# Minibinder mutations against a DUF3387 domain-containing protein

The target is a DUF3387 domain-containing protein from Dadabacteria bacterium.

Target sequence, possibly a single domain: MKSEERNYIADIERYFLGLAGKGLMLSARDYGFIRELGERSVSKEMVIKAIAYGFEKKRQRGARDPRGLFNIRQEIEEYLKIQLAEPESRQVEPRSAAFAKSSIIENILKKLDKIIIEEKREDIRGKYEELRRKVRETDSLDSTNVYKEFDSLWRDFVEDVFRGLSVERQKQITAAARNRLPSEAKLYDEDAKGRTLNAFRDEIVCETLGINNVFTMK

Starting minibinder: SRRRRRKIEEAERMFERRREPLKELGYQIAENGGNDEDYERFRTAYRRLRSEFRARLREARRA

The predicted pose of the binder on its target:
């Protein structure tokens, strides 16, 4: 399976699970359905909108939220059919997608509220409070951009925590990150090597301080 | 507590590491047009991973 197809499936899975607020991964049958949509050249953005539509239809009927894409296959197909008939509506983010985005953000804010109450380290608690404010501000982004911003916010949060440590601790963590570099890193250009070092550094910061990624917590 | 948060992080890392091979199995089943036996094999592996992950989370949250 090609890298582009894997990213397509993974992004749609992340959206579905974030909107559902529970569940750990999609089924193989769901992956098959997403793959079929990709083969029909349905854009990731259109699938995300169709998922939001499916959740809205279930909620309007008083039904439980779907546990997988297969449970809303009919609603997804209905949405795609509507979009073919009304091309102008494709350009406007539907109300269902805007509501789904707000629901995803609300789920994250609830997790942040709980973390903040339990965090006794005043400096780290303050950084979580700033992160919470920034997450609330992502509600102005369209549904496809909100997850991209979440990743950026997380990286910035961990960087900020790292920079708040003593210079001695920063040096220790940087040295530990260098020790995690594989032998192949000698072949990386400086930008790739720097990104790899930052990833290991961020892992070590999170391990050492007991910090969980709020955007991926279950 | 710091110990509690560390244990939660460890559980989530275990889940992410073991989820990747399972996603690969799911992709292979999807690509090859899976039958009922393939779907059941996937479901069984998923339930096992989910159960182990939830058990670790419960233990971590008691800390």
């Amino acid at each position: 399976m090609k890298s582009e197809e894997r990213n397509y499936i993974a992004d749609i899975e992340r959206y579905f699970l974030g909107l559902a607020g529970k569940g750990l991964m999609l089924s193989a049958r769901d992956y098959g359905f997403i793959r079929e949509l990709g083969e029909r050249s349905v854009s990731k953005e259109m699938v995300i909108k169709a998922i939001a539509y499916g959740f809205e239809k279930k909620r309007q009927r008083g039904a439980r939220d779907p546990r997988g894409l297969f449970n809303i296959r009919q609603e997804i197909e209905e949405y795609l059919k509507i979009q073919l008939a009304e091309p102008e509506s494709r350009q406007v983010e539907p109300r269902s997608a805007a509501f789904a985005k707000s629901s995803i953000i609300e789920n994250i804010l609830k997790k942040l509220d709980k973390i903040i109450i339990e965090e006794k380290r005043e400096d780290i608690r303050g950084k979580y409070e700033e992160l919470r404010r920034k997450v609330r501000e992502t509600d102005s982004l369209d549904s496809t951009n909100v997850y991209k911003e979440f990743d950026s916010l997380w990286r910035d949060f961990v960087e900020d925590v790292f920079r708040g440590l003593s210079v001695e601790r920063q040096k220790q963590i940087t040295a530990a990150a260098r020790n995690r570099l594989p032998s192949e890193a000698k072949l990386y250009d400086e930008d790739a090597k720097g990104r790899t070092l930052n990833a290991f550094r961020d892992e070590i910061v999170c391990e050492t301080l007991g910090i969980n990624n709020v955007f991926t917590m279950k | 507590s710091r110990r509690r948060r560390r244990k939660i992080e460890e559980a989530e890392r275990m889940f992410e590491r073991r989820r990747e091979p399972l996603k690969e199995l799911g992709y292979q089943i999807a690509e090859n047009g899976g039958n009922d036996e393939d779907y059941e094999r996937f479901r069984t592996a998923y339930r096992r991973l989910r159960s182990e992950f939830r058990a670790r989370l419960r233990e971590a949250r008691r800390a």

All structures and binding effects here are computed, not measured.

## Helix 1 and the target's Leu24–Met25 loop

Step 1 is I8E+K23M. By the model's reckoning, this variant is a weaker binder than the starting design, which remains the incumbent until a variant beats it. Binder Glu8 forms a hydrogen bond to target Asn212, which Ile8 only grazed. Binder Met23 rests against target Tyr31, giving up the lysine's salt bridge to Glu13 and contact with Met25. New salt bridges elsewhere, including binder Arg19 to target Glu13, apparently do not compensate.

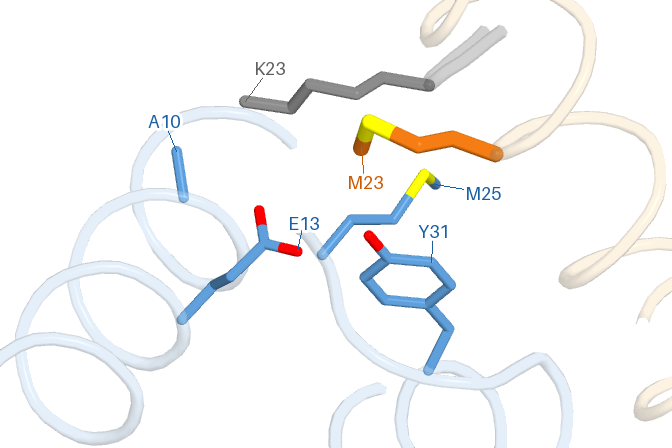
K23M near target Glu13, Met25 and Tyr31, with the old side chain gray, the new one orange and target residues blue. Dashes in these pictures mark polar contacts in a single prediction; some don't hold up in repeat predictions, and the text doesn't count them.

In step 2, the R19K+Y39L change is predicted to hurt binding badly. Binder Lys19 stays against target Met25 but lacks the arginine's hydrogen bond to the Leu24 backbone. Binder Leu39 still meets target Ala28 and Arg29, though a leucine may cover that helical surface less well than a flat ring. Either mutation could be responsible.

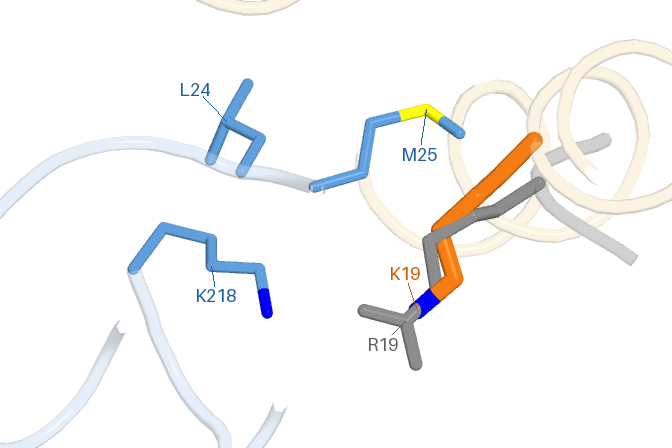
R19K beside target Leu24, Met25 and Lys218.

Step 3, L22V+Y46H, is expected to render the binder less potent at binding than the incumbent. Both smaller side chains still reach target Met25, but binder His46 loses the tyrosine's contact with target Leu24. The binder shifts, and its Arg13 no longer pairs with target Glu207. Reduced hydrophobic bulk around the loop may loosen the fit.

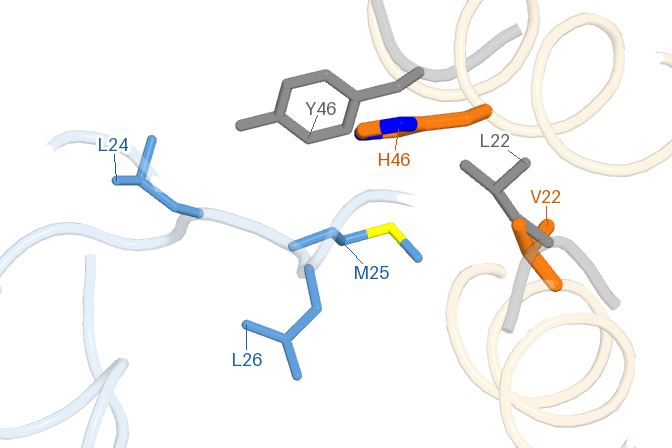
L22V and Y46H with target Leu24, Met25 and Leu26.

## Charged edges and the patch around target Glu207

Step 4 tests R13Q+E24N: predicted affinity is diminished versus the incumbent. Binder Arg13 lay against target Glu207 in a salt bridge, whereas Gln13 finds no lasting partner. At binder position 24, a salt bridge to target Arg6 becomes a hydrogen bond. Replacing complementary charges with neutral amides plausibly explains the loss.

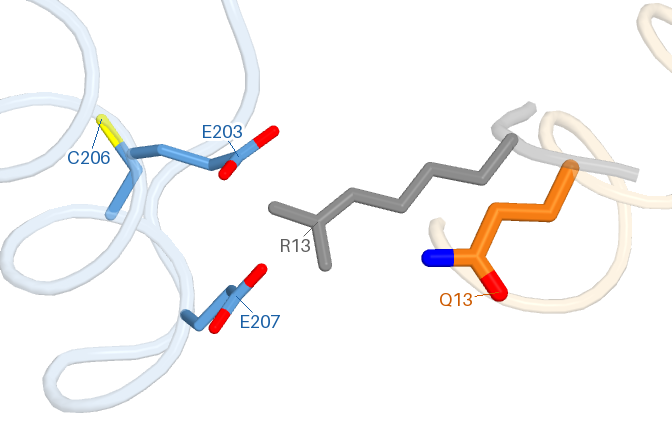
R13Q near target Glu203, Cys206 and Glu207.

For the R5E+G26W variant of step 5, modelled affinity falls sharply. In the incumbent, binder Arg5 pairs with target Glu119 and touches Gly210, while binder Gly26 lies just within reach of target Ala28 and Tyr31. The variant cannot be placed reliably, so charge repulsion at position 5 and crowding at position 26 are only conjectures.

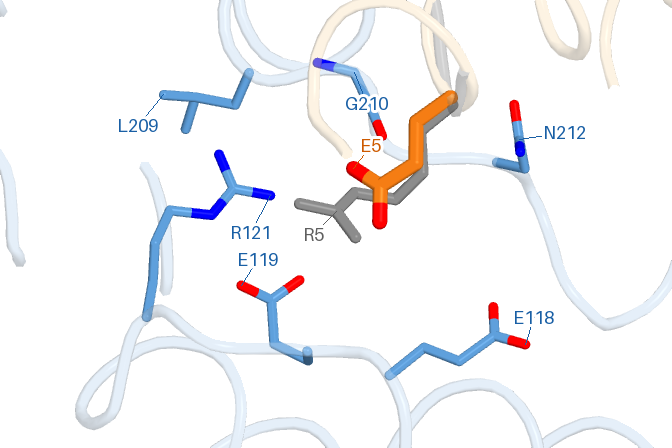
R5E, with the variant overlaid on the earlier design's pose, near target Glu118, Glu119, Arg121 and Gly210.

Step 6 is E9Y+F42W, which the model reckons a stronger binder than the incumbent. Binder Glu9 only skimmed the target, but Tyr9 lies against Cys206, Glu207 and Gly210. The ring probably buries more surface, and the swap removes a negative charge near target Glu207. Binder Trp42 offers a larger ring to the phenylalanine's partners, target Met25, Ser27 and Ala28. The gain comes even though binder Arg13 lets go of Glu207. The mutations' shares cannot be separated, and both are carried forward.

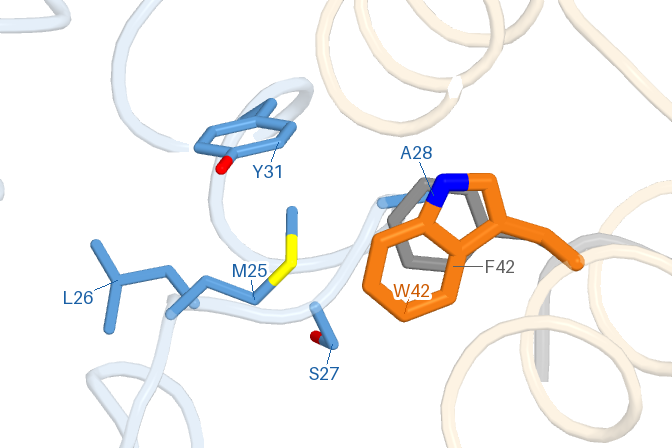
F42W with target Met25, Leu26, Ser27, Ala28 and Tyr31.

## Around target Met25, Tyr31 and Gly210

In step 7, the I8N+L22Y change greatly hurts computed binding. Binder Asn8, like the isoleucine, hardly reaches target Asn212. Binder Leu22 sat against target Met25, but Tyr22 only brushes it, and binder Lys23 loses its contact with that methionine too. A rigid ring may fit poorly where a branched aliphatic chain settles in.

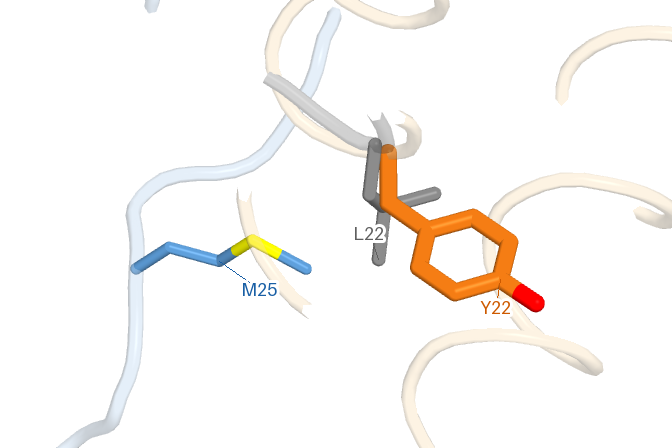
L22Y beside target Met25.

Step 8, Y9A+E31R, is predicted to leave the binder far less potent at binding. Binder Ala9 abandons target Cys206, Glu207 and Gly210, with only a glancing approach to Asn212. Binder Arg31 keeps the glutamate's contact with target Arg35 but now brings a like charge. The result fits a useful role for the Tyr9 ring, although the charge reversal may contribute.

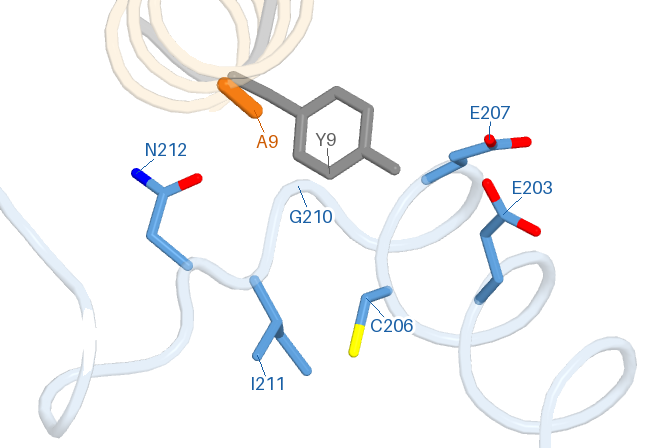
Y9A near target Cys206, Glu207, Gly210 and Asn212.

Step 9 tests G26W+Y46W: modelled affinity is diminished versus the incumbent. Binder Trp26 engages target Ala28, Tyr31 and Gly32, where glycine made little contact, and binder Trp46 adds target Leu24 to the existing Met25 contact. Meanwhile, binder Tyr27 loses target Tyr31, and binder Asp36 and Tyr39 lose target Arg29 and Ala28, respectively. The added bulk seems to displace established interactions.

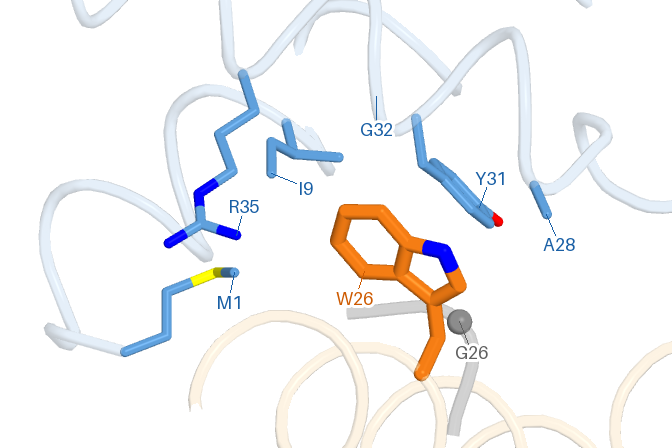
G26W with target Ala28, Tyr31 and Gly32.

## Target Leu24 through Arg29

For the R19V+R50V variant of step 10, predicted affinity stays about level, and neither mutation is kept. Binder Val19 retains target Met25, shedding both the hydrogen bond to the Leu24 backbone and the like charge near Lys218, effects that may cancel. Binder Val50 still touches target Leu24, suggesting that the arginine there mainly supplies nonpolar surface.

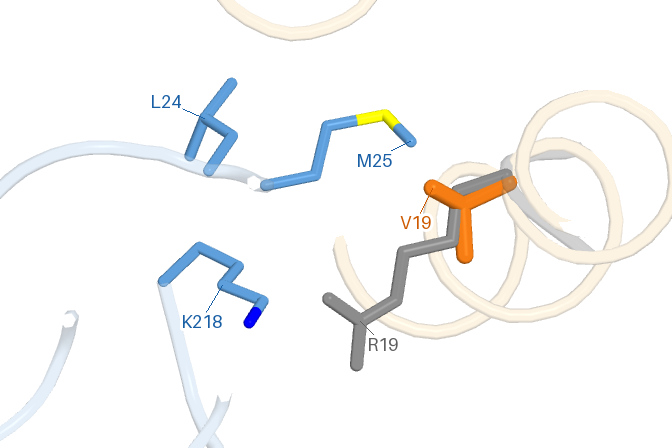
R19V near target Leu24, Met25 and Lys218.

Step 11 is R13K+R50W, by the model's reckoning a much weaker binder. In this incumbent, binder Arg13 pairs with target Glu203; Lys13 holds no persistent contact. Binder Trp50 keeps target Leu24 and extends to Lys218, while binder Glu12 loses target Met217 and its hydrogen bond to the Lys218 backbone. Both the missing salt bridge and a disturbed target C-terminus are plausible causes.

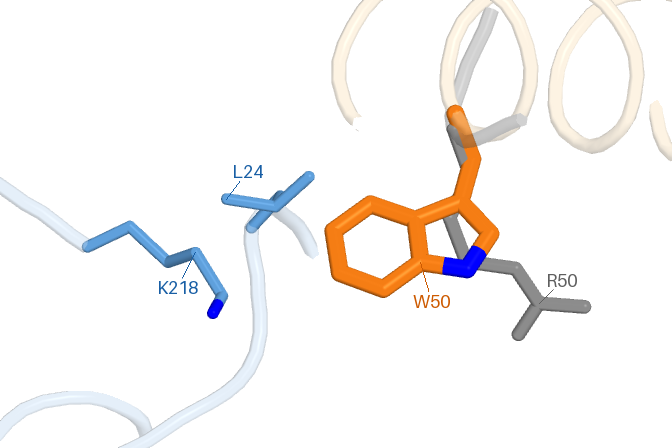
R50W beside target Leu24 and Lys218.

In step 12, the Y39W+W42D change is expected to hurt binding severely. Binder Trp39 keeps target Ala28 and Arg29, though the salt bridge from binder Asp36 to Arg29 disappears. Binder Asp42 touches target Ala28 and hydrogen-bonds to its backbone, but no longer covers Met25 or Ser27. A small carboxylate, costly to strip of water, is probably a poor substitute for the broad indole.

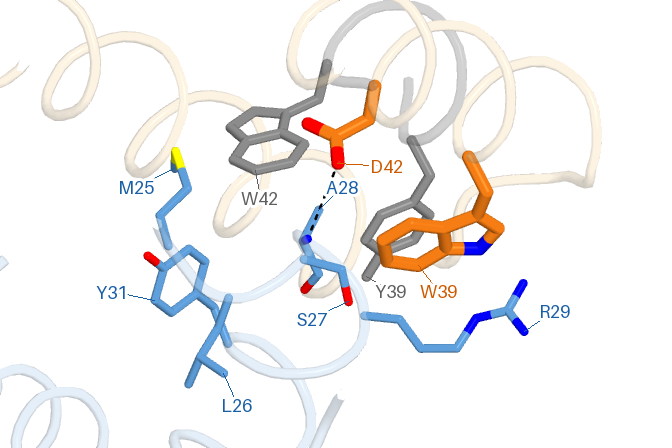
Y39W and W42D with target Met25, Ser27, Ala28 and Arg29.

Step 13, L22I+K23I, is predicted to leave the binder about equally potent, so the incumbent stands. Binder Ile22 preserves the contact with target Met25. Binder Ile23 keeps target Tyr31 but gives up Met25 and the Glu13 salt bridge. That bridge therefore looks dispensable here, although new contacts, such as a hydrogen bond from binder Tyr27 to target Glu5, may offset its loss.

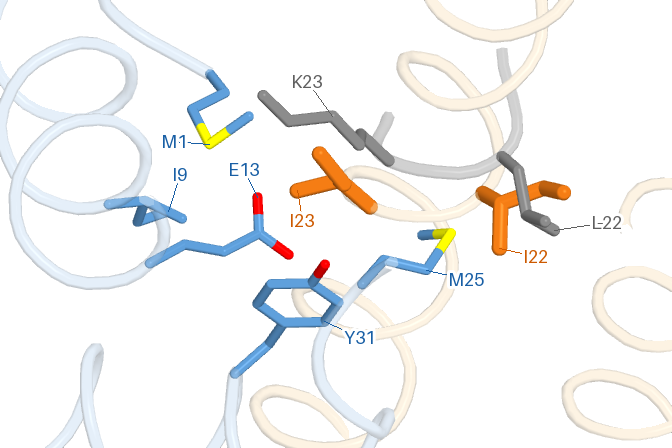
L22I and K23I near target Glu13, Met25 and Tyr31.

## Helix 1 aromatics and positions outside the contact surface

Step 14 tests Y9T+Y27F: computed affinity is greatly diminished. Binder Thr9 makes a hydrogen bond to target Asn212 in place of the ring's contacts with Cys206, Glu207 and Gly210. Binder Phe27 retains target Met1, Ile9 and Tyr31 and adds Arg35, including a backbone hydrogen bond. Elsewhere, binder Glu12 and Arg19 lose their bonds to the target backbone. Since position 27 keeps its partners, position 9 is the likelier cause, though it is not isolated.

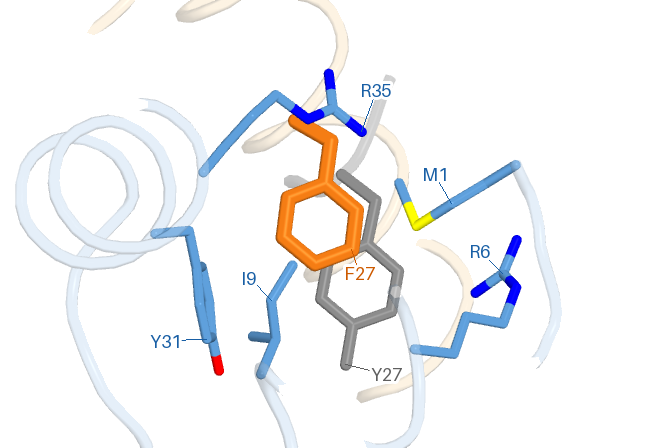
Y27F with target Met1, Ile9, Tyr31 and Arg35.

For the E20A+T44S variant of step 15, predicted affinity rises, and both mutations are carried forward. Neither binder position has a stable target contact before or after. Binder Trp42 newly reaches target Leu26, but the contacts do not readily explain the gain. Alanine's preference for helices may help indirectly.

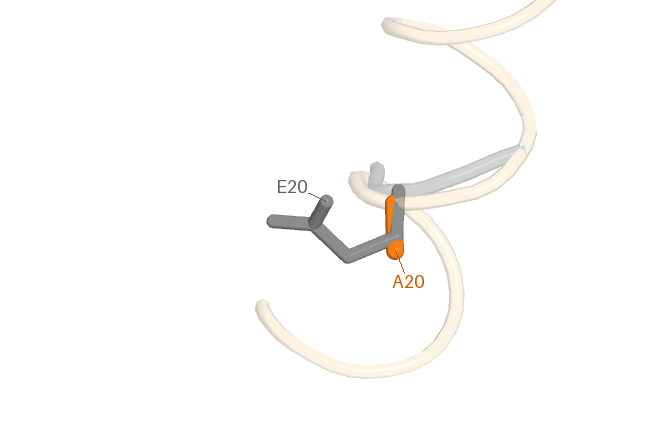
E20A on the binder, with no target residue near enough to draw.

## The target's C-terminus and the face of helix 2

Step 16 is E12H+R50I, which the model reckons a much weaker binder than the new incumbent. Binder His12 still meets target Asn212 and Met217 but lacks the glutamate's hydrogen bond to the Lys218 backbone. Binder Ile50 keeps target Leu24, while binder Tyr46 loses it and binder Trp42 loses target Leu26. Valine at position 50 was tolerated in step 10, which points tentatively to position 12.

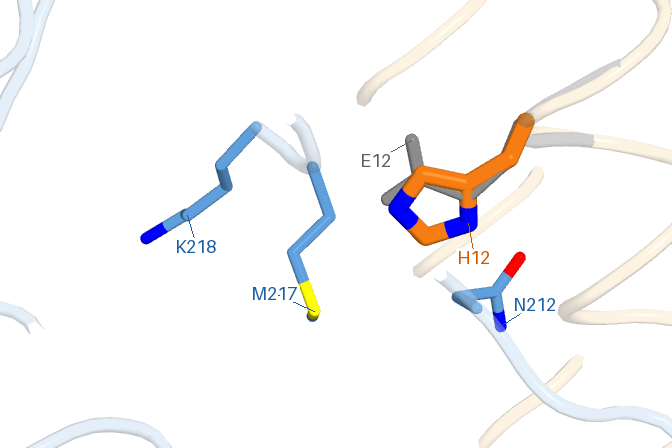
E12H beside target Asn212, Met217 and Lys218.

In step 17, the E12W+S51A change hurts modelled binding. Binder Trp12 keeps target Asn212 and Met217 and spreads onto Leu24 and Lys218, yet the backbone hydrogen bond is again absent, and binder Phe15 parts from Lys218. Binder position 51 has no regular partner in either form. Wider contact apparently does not replace the glutamate's polar interaction.

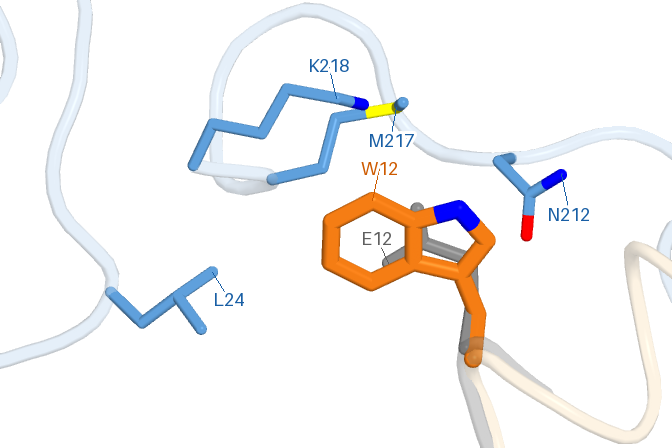
E12W with target Leu24, Asn212, Met217 and Lys218.

Step 18, L22F+Y39L, is expected to render the binder far less potent at binding. The incumbent sets Leu22 against target Met25 and Tyr39 against target Ala28 and Arg29. The variant's placement is too uncertain for its contacts to be read. The outcome echoes step 2, which also contains Y39L, and step 7, which also puts a ring at position 22.

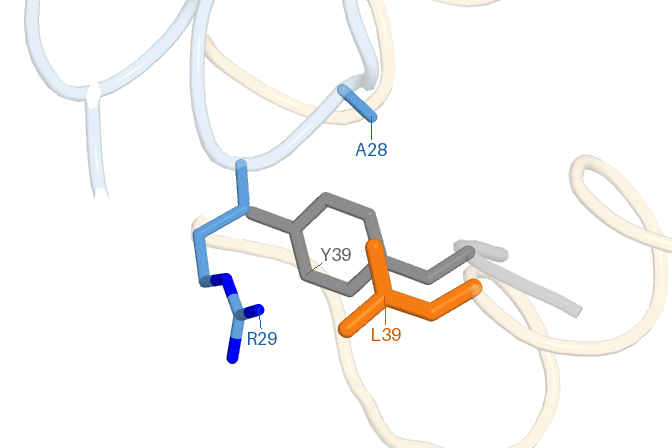
Y39L near target Ala28 and Arg29.

## The whole interface

The best design carries E9Y+E20A+F42W+T44S and is predicted to bind far better than the starting design, with a confidently modelled interface.

Final sequence: SRRRRRKIYEAERMFERRRAPLKELGYQIAENGGNDEDYERWRSAYRRLRSEFRARLREARRA

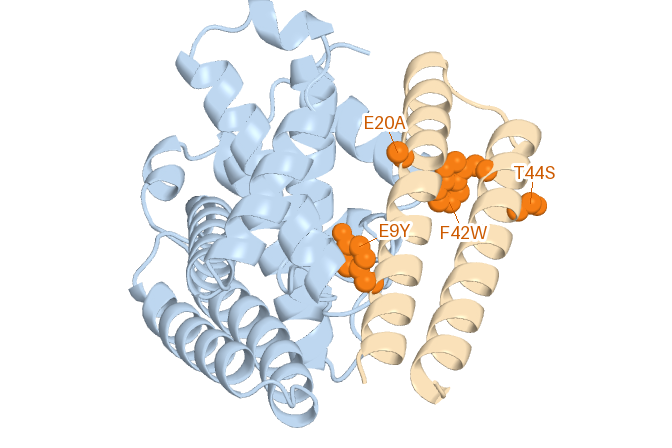
The final complex, with the target pale blue, the binder pale orange and side chains that differ from the start as orange spheres.

Because the mutations come in pairs, preferences at single positions are inferences. The predictions favor a fitted hydrophobic surface over target Leu24 through Arg29. On the binder, that means leucine or isoleucine at 22, tryptophan at 42 and tyrosines at 39 and 46, with Phe15 and Phe53 also meeting target Leu24. To either side, binder Tyr9 covers the target's Cys206–Ile211 patch, and binder Tyr27 lies against target Met1, Arg6, Ile9 and Tyr31.

Among polar contacts, the predictions most consistently favor binder Glu12 bonded to the target Lys218 backbone, since every variant seen to lose that bond fares worse. Binder Glu24 and Asp36 complement target Arg6 and Arg29. Binder positions 19, 23 and 50 can take branched aliphatic residues in some pairings, and Ala20 with Ser44 is favored without direct contact.

The predictions disfavor designs with rings at binder position 22, small residues at 9, aspartate at 42, tryptophan at 26, or the tested replacements for Arg13 and Tyr39. Extra bulk looks most useful where it covers the target while leaving the neighbouring aromatic contacts and backbone hydrogen bonds in place.